Q: The target is a (2Fe-2S) ferredoxin domain-containing protein from the Terrabacteria group. Which part of its surface does this 90-residue minibinder cover?

Target: MVVITVCVGSSCYIKGAHAVAECFQALISLHKLDARVELKGTFCLDRCKDGVAVTVNGQSLARVTPETAKEAFEKHILTEGGVK

Starting binder: SVFARLILSVSEDEIDRAMHDFIEESDDPEEVQEKLIAFARFLREIVRNNPLSSEEKRELIALVHVLLRFAKNPEAREKFREVLEAIESQ

The two are predicted to dock like this:
Amino acid sequence: MVVITVCVGSSCYIKGAHAVAECFQALISLHKLDARVELKGTFCLDRCKDGVAVTVNGQSLARVTPETAKEAFEKHILTEGGVK
Amino acid sequence: SVFARLILSVSEDEIDRAMHDFIEESDDPEEVQEKLIAFARFLREIVRNNPLSSEEKRELIALVHVLLRFAKNPEAREKFREVLEAIESQ
């Protein structure tokens, strides 16, 4: 089981967290990973400084944005996460 | 929406940990209250723009009550009451 967290704060929302989350959910569905990948929120209270705050199994990802979300998913979930 | 579902997935334990970490790290107790005010305004907008099921409303009300335990200043408390009112009026 791979757990992805996306920060649900207003600052991360402005930075595109909703678009990142939608991208991740779409990729989970596309790759039929609903049983192996869980997408959750995390509470950061706008303390996140570098893009949208995203973790994969507790490991923070650098500078995830709507524009890099697909690449981040492919690299950190599909390849490094061992789900495909 | 996917993002509204993510908000509802945040547990009481996650909120408690984040708030205590923030309080411990903050030089200014009013900064904590200002961040809570901002989050309450944000939640109100989420409620206004996202229809919620009865179960989702109950979950969000529970989340607001957890956050209210940390809202010490009158403005922060009022902003969270506004979230509860928005949920009730939907």

A: It covers the target's stretch from Val6 to Gln25, running from strand into helix, and the strand and loop from Leu39 to Arg47. All structures and binding outcomes here are computed, not measured.

Q: What does p.Lys35Arg/p.Phe42Met/p.Glu45Arg do in the binder's third helix?

A: The modelled interface improves, making this the best design so far. Arg35 adds a hydrogen bond to the target's Leu45 backbone, Met42 keeps phenylalanine's packing on target Ser10 and Tyr13, and Arg45 newly reaches that tyrosine. The changes share the credit.

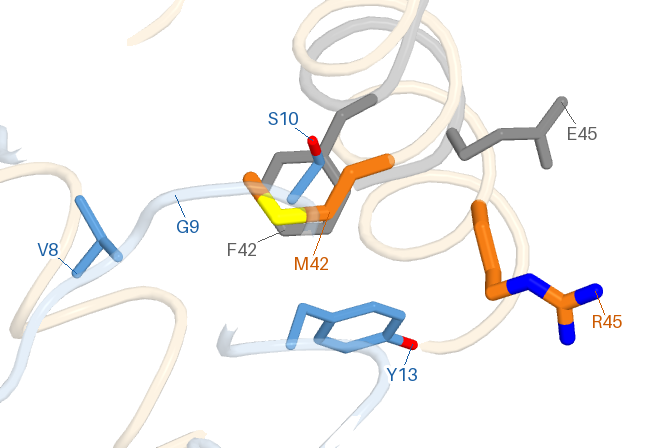
Binder changes p.Phe42Met/p.Glu45Arg near Ser10 and Tyr13, with old side chains gray, new ones orange and target residues blue. In every panel, a dashed line is a polar contact in that particular model; the text follows the consensus of the predictions, so the two can differ.

Q: Building on that, p.Phe3Val/p.Arg5Ser/p.Arg35Trp?

A: Computed binding goes down. In the first helix, Phe3 lies against the target's Val8, Tyr13, Ala17 and His18; the smaller valine reaches only Tyr13 and His18. Ser5 loses arginine's hydrogen bond to target Gln25, and Trp35 packs on target Phe43 and Leu45 without the backbone bond.

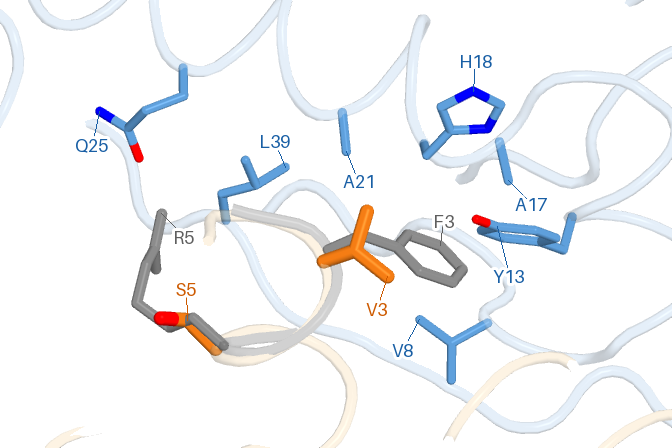
Changes p.Phe3Val/p.Arg5Ser near target Val8, Tyr13 and Gln25.

Q: And p.Val2Tyr/p.Arg5Met/p.Ile15Ala?

A: This mutant ranks far lower. Tyr2 gives up valine's contact with target Ala21, and Met5 cannot replace the Gln25 bond. Ala15, in the second helix, still touches target Phe43, but neighbouring Glu14 trades hydrogen bonds to target Thr42 and the Phe43 backbone for a salt bridge with Lys40.

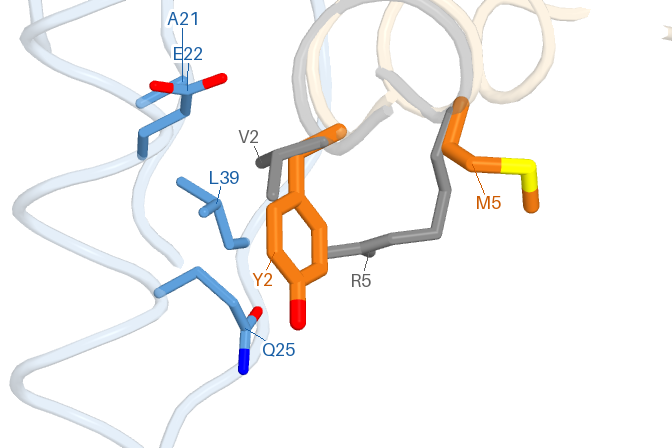
Changes p.Val2Tyr/p.Arg5Met near target Ala21, Glu22 and Gln25.

Q: What about p.Ala38His, in the third helix?

A: Computed binding is about the same, and the change is not kept. Either side chain only grazes target Ser10.

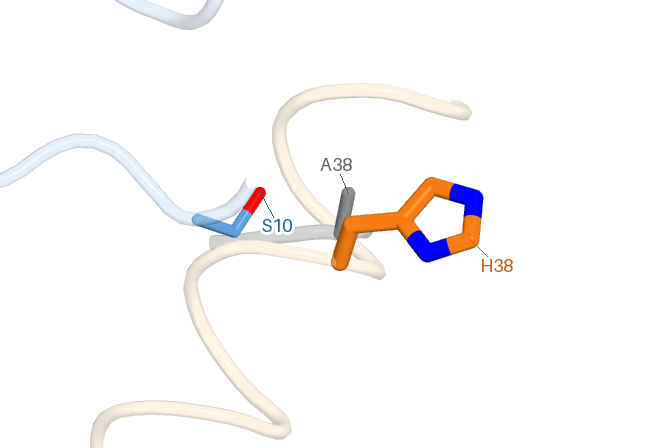
Change p.Ala38His beside target Ser10.

Q: How does p.Phe3His/p.Arg5Gln/p.Glu25Leu fare?

A: It is a poorer predicted binder. His3, more polar than phenylalanine, loses the target's Val8 and Ala17, and Gln5 fails to hold target Gln25. The binder's Leu25 merely brushes target Arg47.

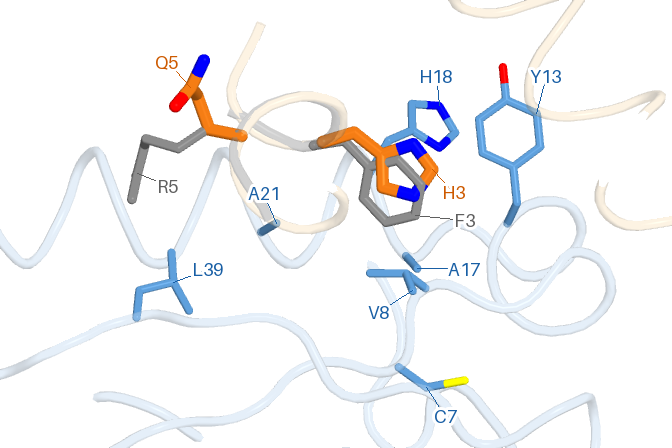
Changes p.Phe3His/p.Arg5Gln near target Val8, Tyr13 and His18.

Q: And p.Phe3Ile/p.Val10Thr/p.Glu14Gln?

A: The modelled interface deteriorates sharply. Ile3 also misses target Val8 and Ala17, while Thr10, in a loop, preserves packing on target Gly41 and Thr42. Gln14 loses glutamate's hydrogen bonds, suggesting that the charged carboxylate is the better acceptor here.

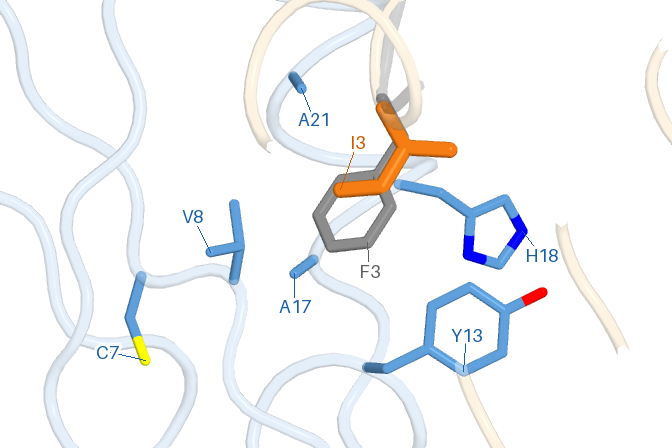
Change p.Phe3Ile near target Val8, Tyr13 and Ala17.

Q: What happens with p.Phe3Leu/p.Leu6Tyr/p.Val10Ser?

A: It ranks much lower, with no reliable placement on the target. Leu6 normally rests on the target's strands at Val6, Leu39 and Lys40. Tyrosine may crowd that site, but the new contacts are unknown.

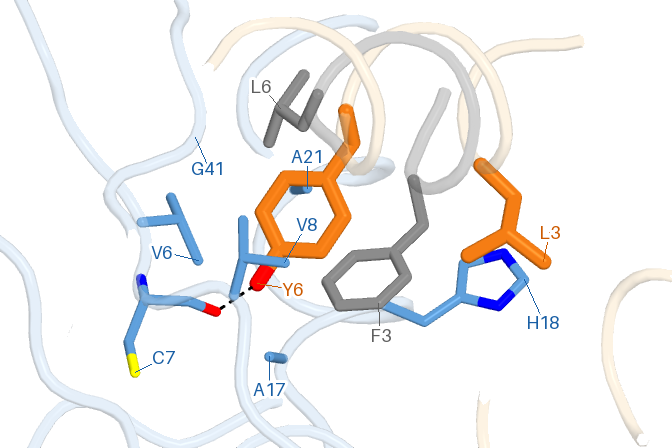
Changes p.Leu6Tyr/p.Phe3Leu near target Val6, Val8 and Gly41.

Q: How about p.Val2Thr/p.Ile46Val/p.Ser89Asn?

A: The ranking barely moves, so none is carried forward. Thr2 adds hydrogen bonds to target Glu22, while the shorter Val46 nearly loses target Tyr13; these effects may cancel. Position 89 has no lasting target contact.

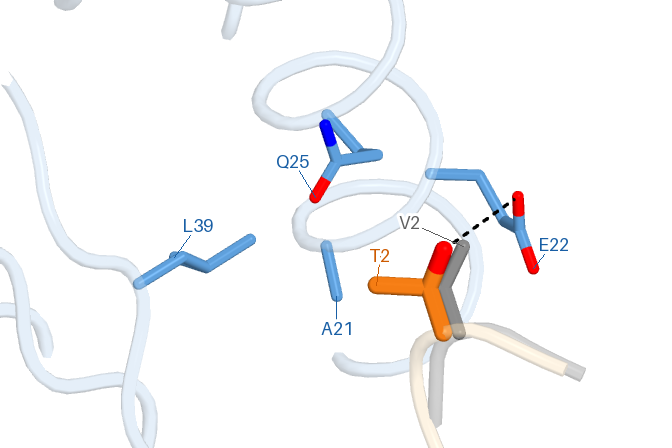
Change p.Val2Thr near target Ala21, Glu22 and Gln25.

Q: And p.Met42Arg alone?

A: It is predicted to destabilize the complex greatly, and no dependable pose emerges. Methionine packs on target Ser10 and Tyr13, as phenylalanine does, so a positive charge probably fits poorly there.

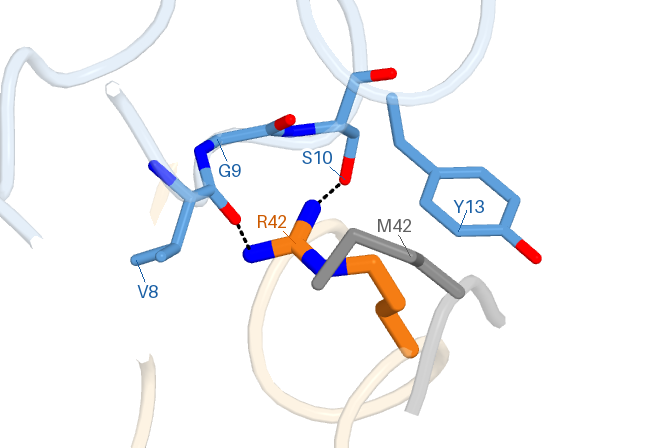
Change p.Met42Arg near target Ser10 and Tyr13.

Q: What of p.Phe3Ile/p.Phe39Gln/p.Met42Asp?

A: Computed binding drops steeply, and the binder's position becomes uncertain. Phe39, in the third helix, normally covers target Val8, Gly9 and Phe43. Replacing it, Phe3 and Met42 together obscures which loss matters.

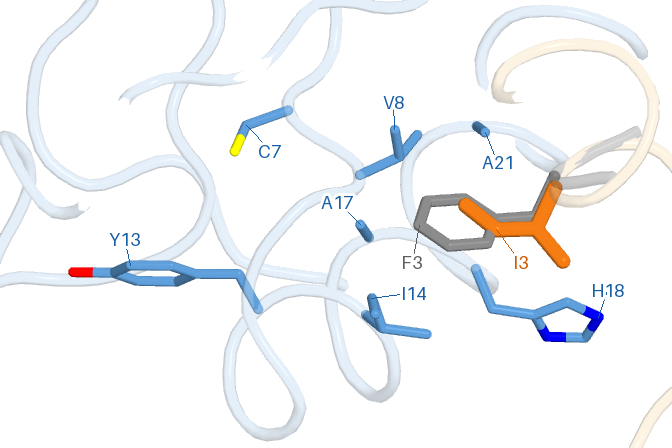
Change p.Phe3Ile near target Val8, Tyr13 and His18.

Q: And p.Glu14Gly/p.Ile15Arg/p.Phe39Tyr?

A: This is a much poorer predicted binder. Gly14 has no side chain for hydrogen bonding, and Arg15 hardly meets target Phe43, where isoleucine packs. Tyr39 bonds to the target's Val8 backbone but also leaves Phe43, so uncovering that ring may be costly.

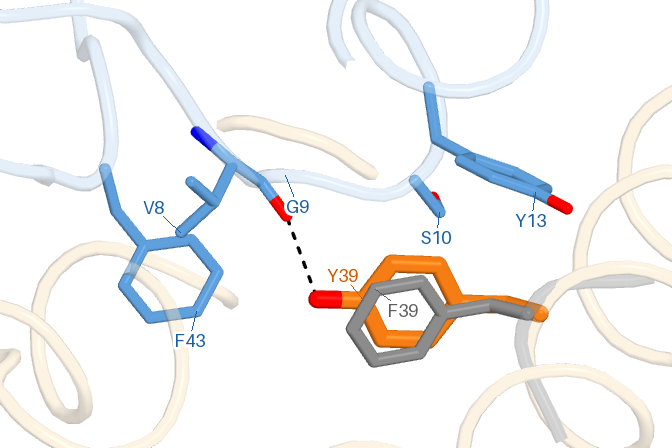
Change p.Phe39Tyr near target Val8, Ser10 and Phe43, with the old binder laid onto the new pose.

Q: What does p.Phe3Trp/p.Leu6Phe/p.Phe39Ser give?

A: It ranks far lower and lacks a trustworthy pose. Positions 3 and 6 grow while 39 shrinks, plausibly spoiling the fit around target Val8, though no contacts confirm this.

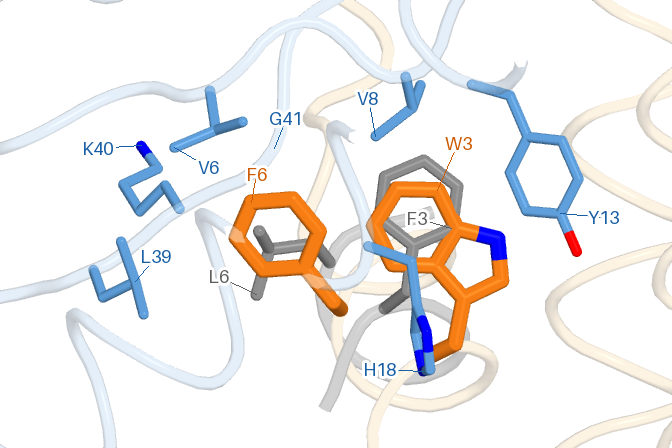
Changes p.Leu6Phe/p.Phe3Trp near target Val6, Val8 and Tyr13.

Q: And p.Phe3Met/p.Ala18Val/p.Arg35Ala?

A: Computed binding holds roughly level, and the mutant is set aside. Long, flexible Met3 retains phenylalanine's partners, suggesting that nonpolar reach matters more than a ring. Val18 stays on target Phe43, and Ala35 touches target Leu45 without the backbone bond.

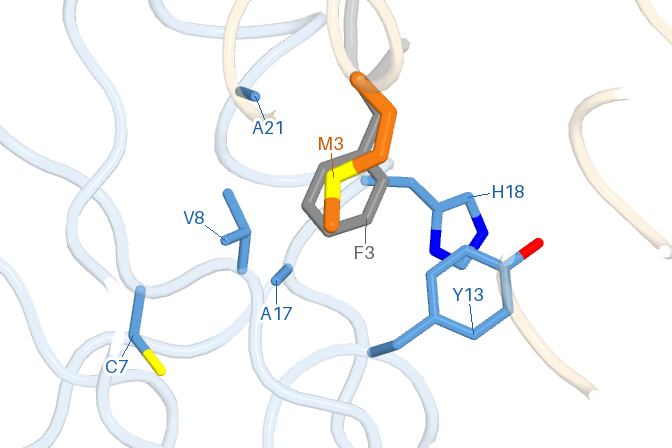
Change p.Phe3Met near target Val8, Tyr13, Ala17 and His18.

Q: What about p.Phe39Glu?

A: It is predicted to stabilize the complex and becomes the best design so far. Glutamate gives up target Val8 but still packs on Gly9 and Phe43, and hydrogen-bonds to Ser10's side chain and backbone. Satisfying those polar groups probably explains the gain, despite binder Arg35 losing its backbone bond.

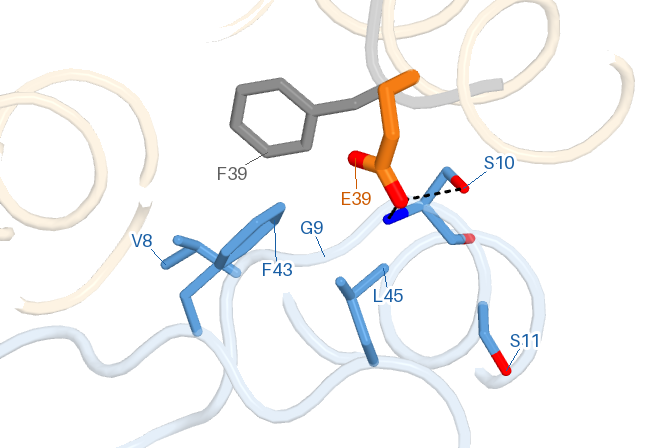
Change p.Phe39Glu near target Gly9, Ser10 and Phe43.

Q: From there, p.Val2Thr/p.Asp21Arg/p.Glu59Gln?

A: This ranks higher, and all three changes are kept. Threonine, similar to valine in shape, preserves packing on target Ala21, Glu22 and Gln25 while hydrogen-bonding to Glu22. Binder positions 21 and 59 make no lasting target contact. Thr2 is the visible gain, but it is never tested alone and its earlier mutant was neutral.

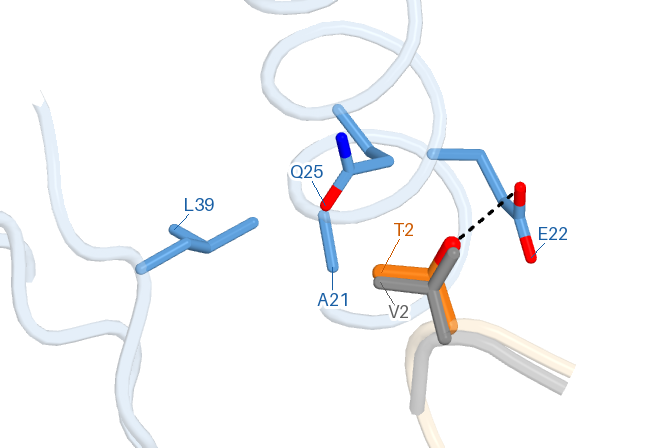
Change p.Val2Thr beside target Glu22 and Gln25.

Q: And p.Thr2Asn/p.Leu6Phe/p.Glu14Thr?

A: The modelled interface deteriorates markedly. Phe6 touches more of the target, adding Val8, Ala21 and Gly41. However, Asn2 loses the bonds to target Glu22, the short Thr14 loses those to target Thr42 and Phe43, and Arg5 releases target Gln25.

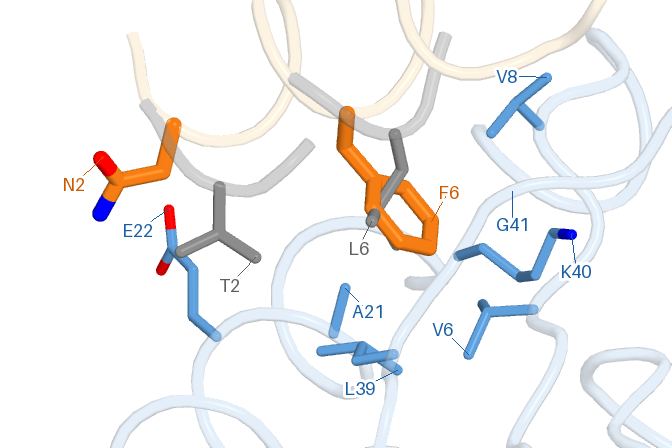
Changes p.Leu6Phe/p.Thr2Asn near target Val6, Glu22 and Leu39.

Q: How does p.Ser1Glu/p.Ile7Leu/p.Ala38Glu do?

A: Computed binding falls. Glu1, at the binder's tip, brings negative charge near target Glu22, a likely repulsion. Leu7 keeps isoleucine's packing on target Val8, and Glu38 only skims target Ser10.

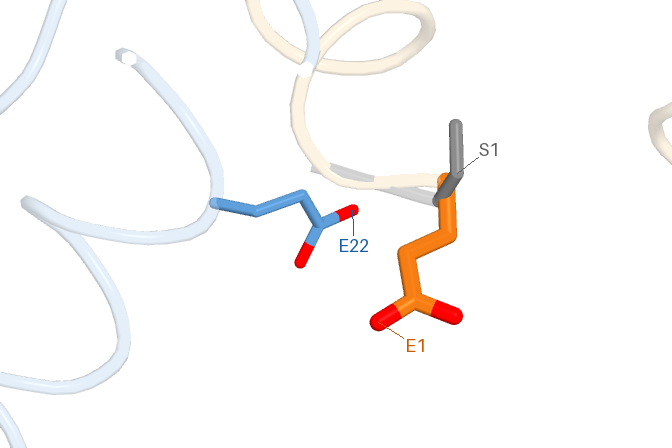
Change p.Ser1Glu beside target Glu22.

Q: And p.Phe22Tyr/p.Ile23Val/p.Glu78Arg?

A: The ranking is essentially unchanged, and these are not kept. Tyr22, in the second helix, rests on target Leu45 as phenylalanine does; the other positions have no persistent target contact.

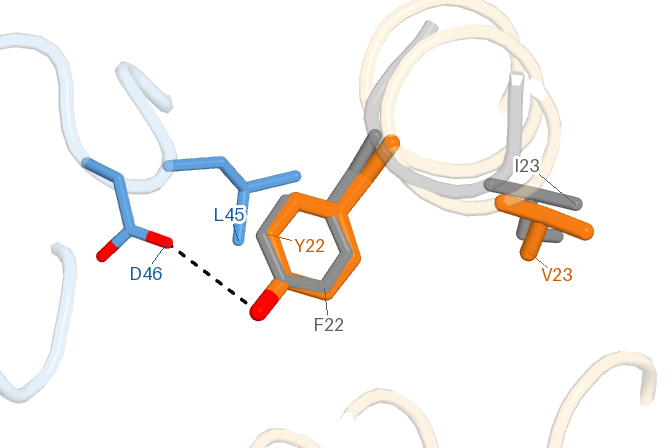
Changes p.Phe22Tyr/p.Ile23Val near target Leu45 and Asp46.

Q: Which design is best overall?

A: The one carrying p.Val2Thr/p.Asp21Arg/p.Lys35Arg/p.Phe39Glu/p.Phe42Met/p.Glu45Arg/p.Glu59Gln. It is a far better predicted binder than the start, with a confidently modelled interface.

Final binder: STFARLILSVSEDEIDRAMHRFIEESDDPEEVQERLIAEARMLRRIVRNNPLSSEEKRQLIALVHVLLRFAKNPEAREKFREVLEAIESQ

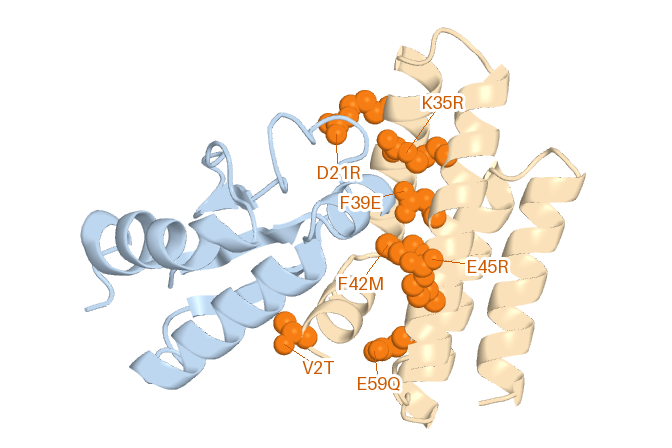
The final complex, target pale blue and binder pale orange, with side chains that differ from the start as orange spheres.

Q: What does this target want from a binder?

A: The predictions favor nonpolar packing supported by well-placed hydrogen bonds. Binder position 3 suits phenylalanine or methionine, reaching target Val8 and Ala17. Leu6 and Val10 cover the target's strands, Ile15, Ala18 and Met19 cover its Phe43, and Met42, Arg45 and Ile46 meet its Tyr13.

The favored polar pairings are binder Glu39 with target Ser10, Glu14 with target Thr42 and the Phe43 backbone, Arg5 with target Gln25, and possibly Thr2 with target Glu22.

The predictions argue against charge at binder position 42. More tentatively, since these changes come in groups, they disfavor branched or polar replacements at 3, aromatic rings at 6, losing Arg5 or Glu14, and negative charge beside target Glu22.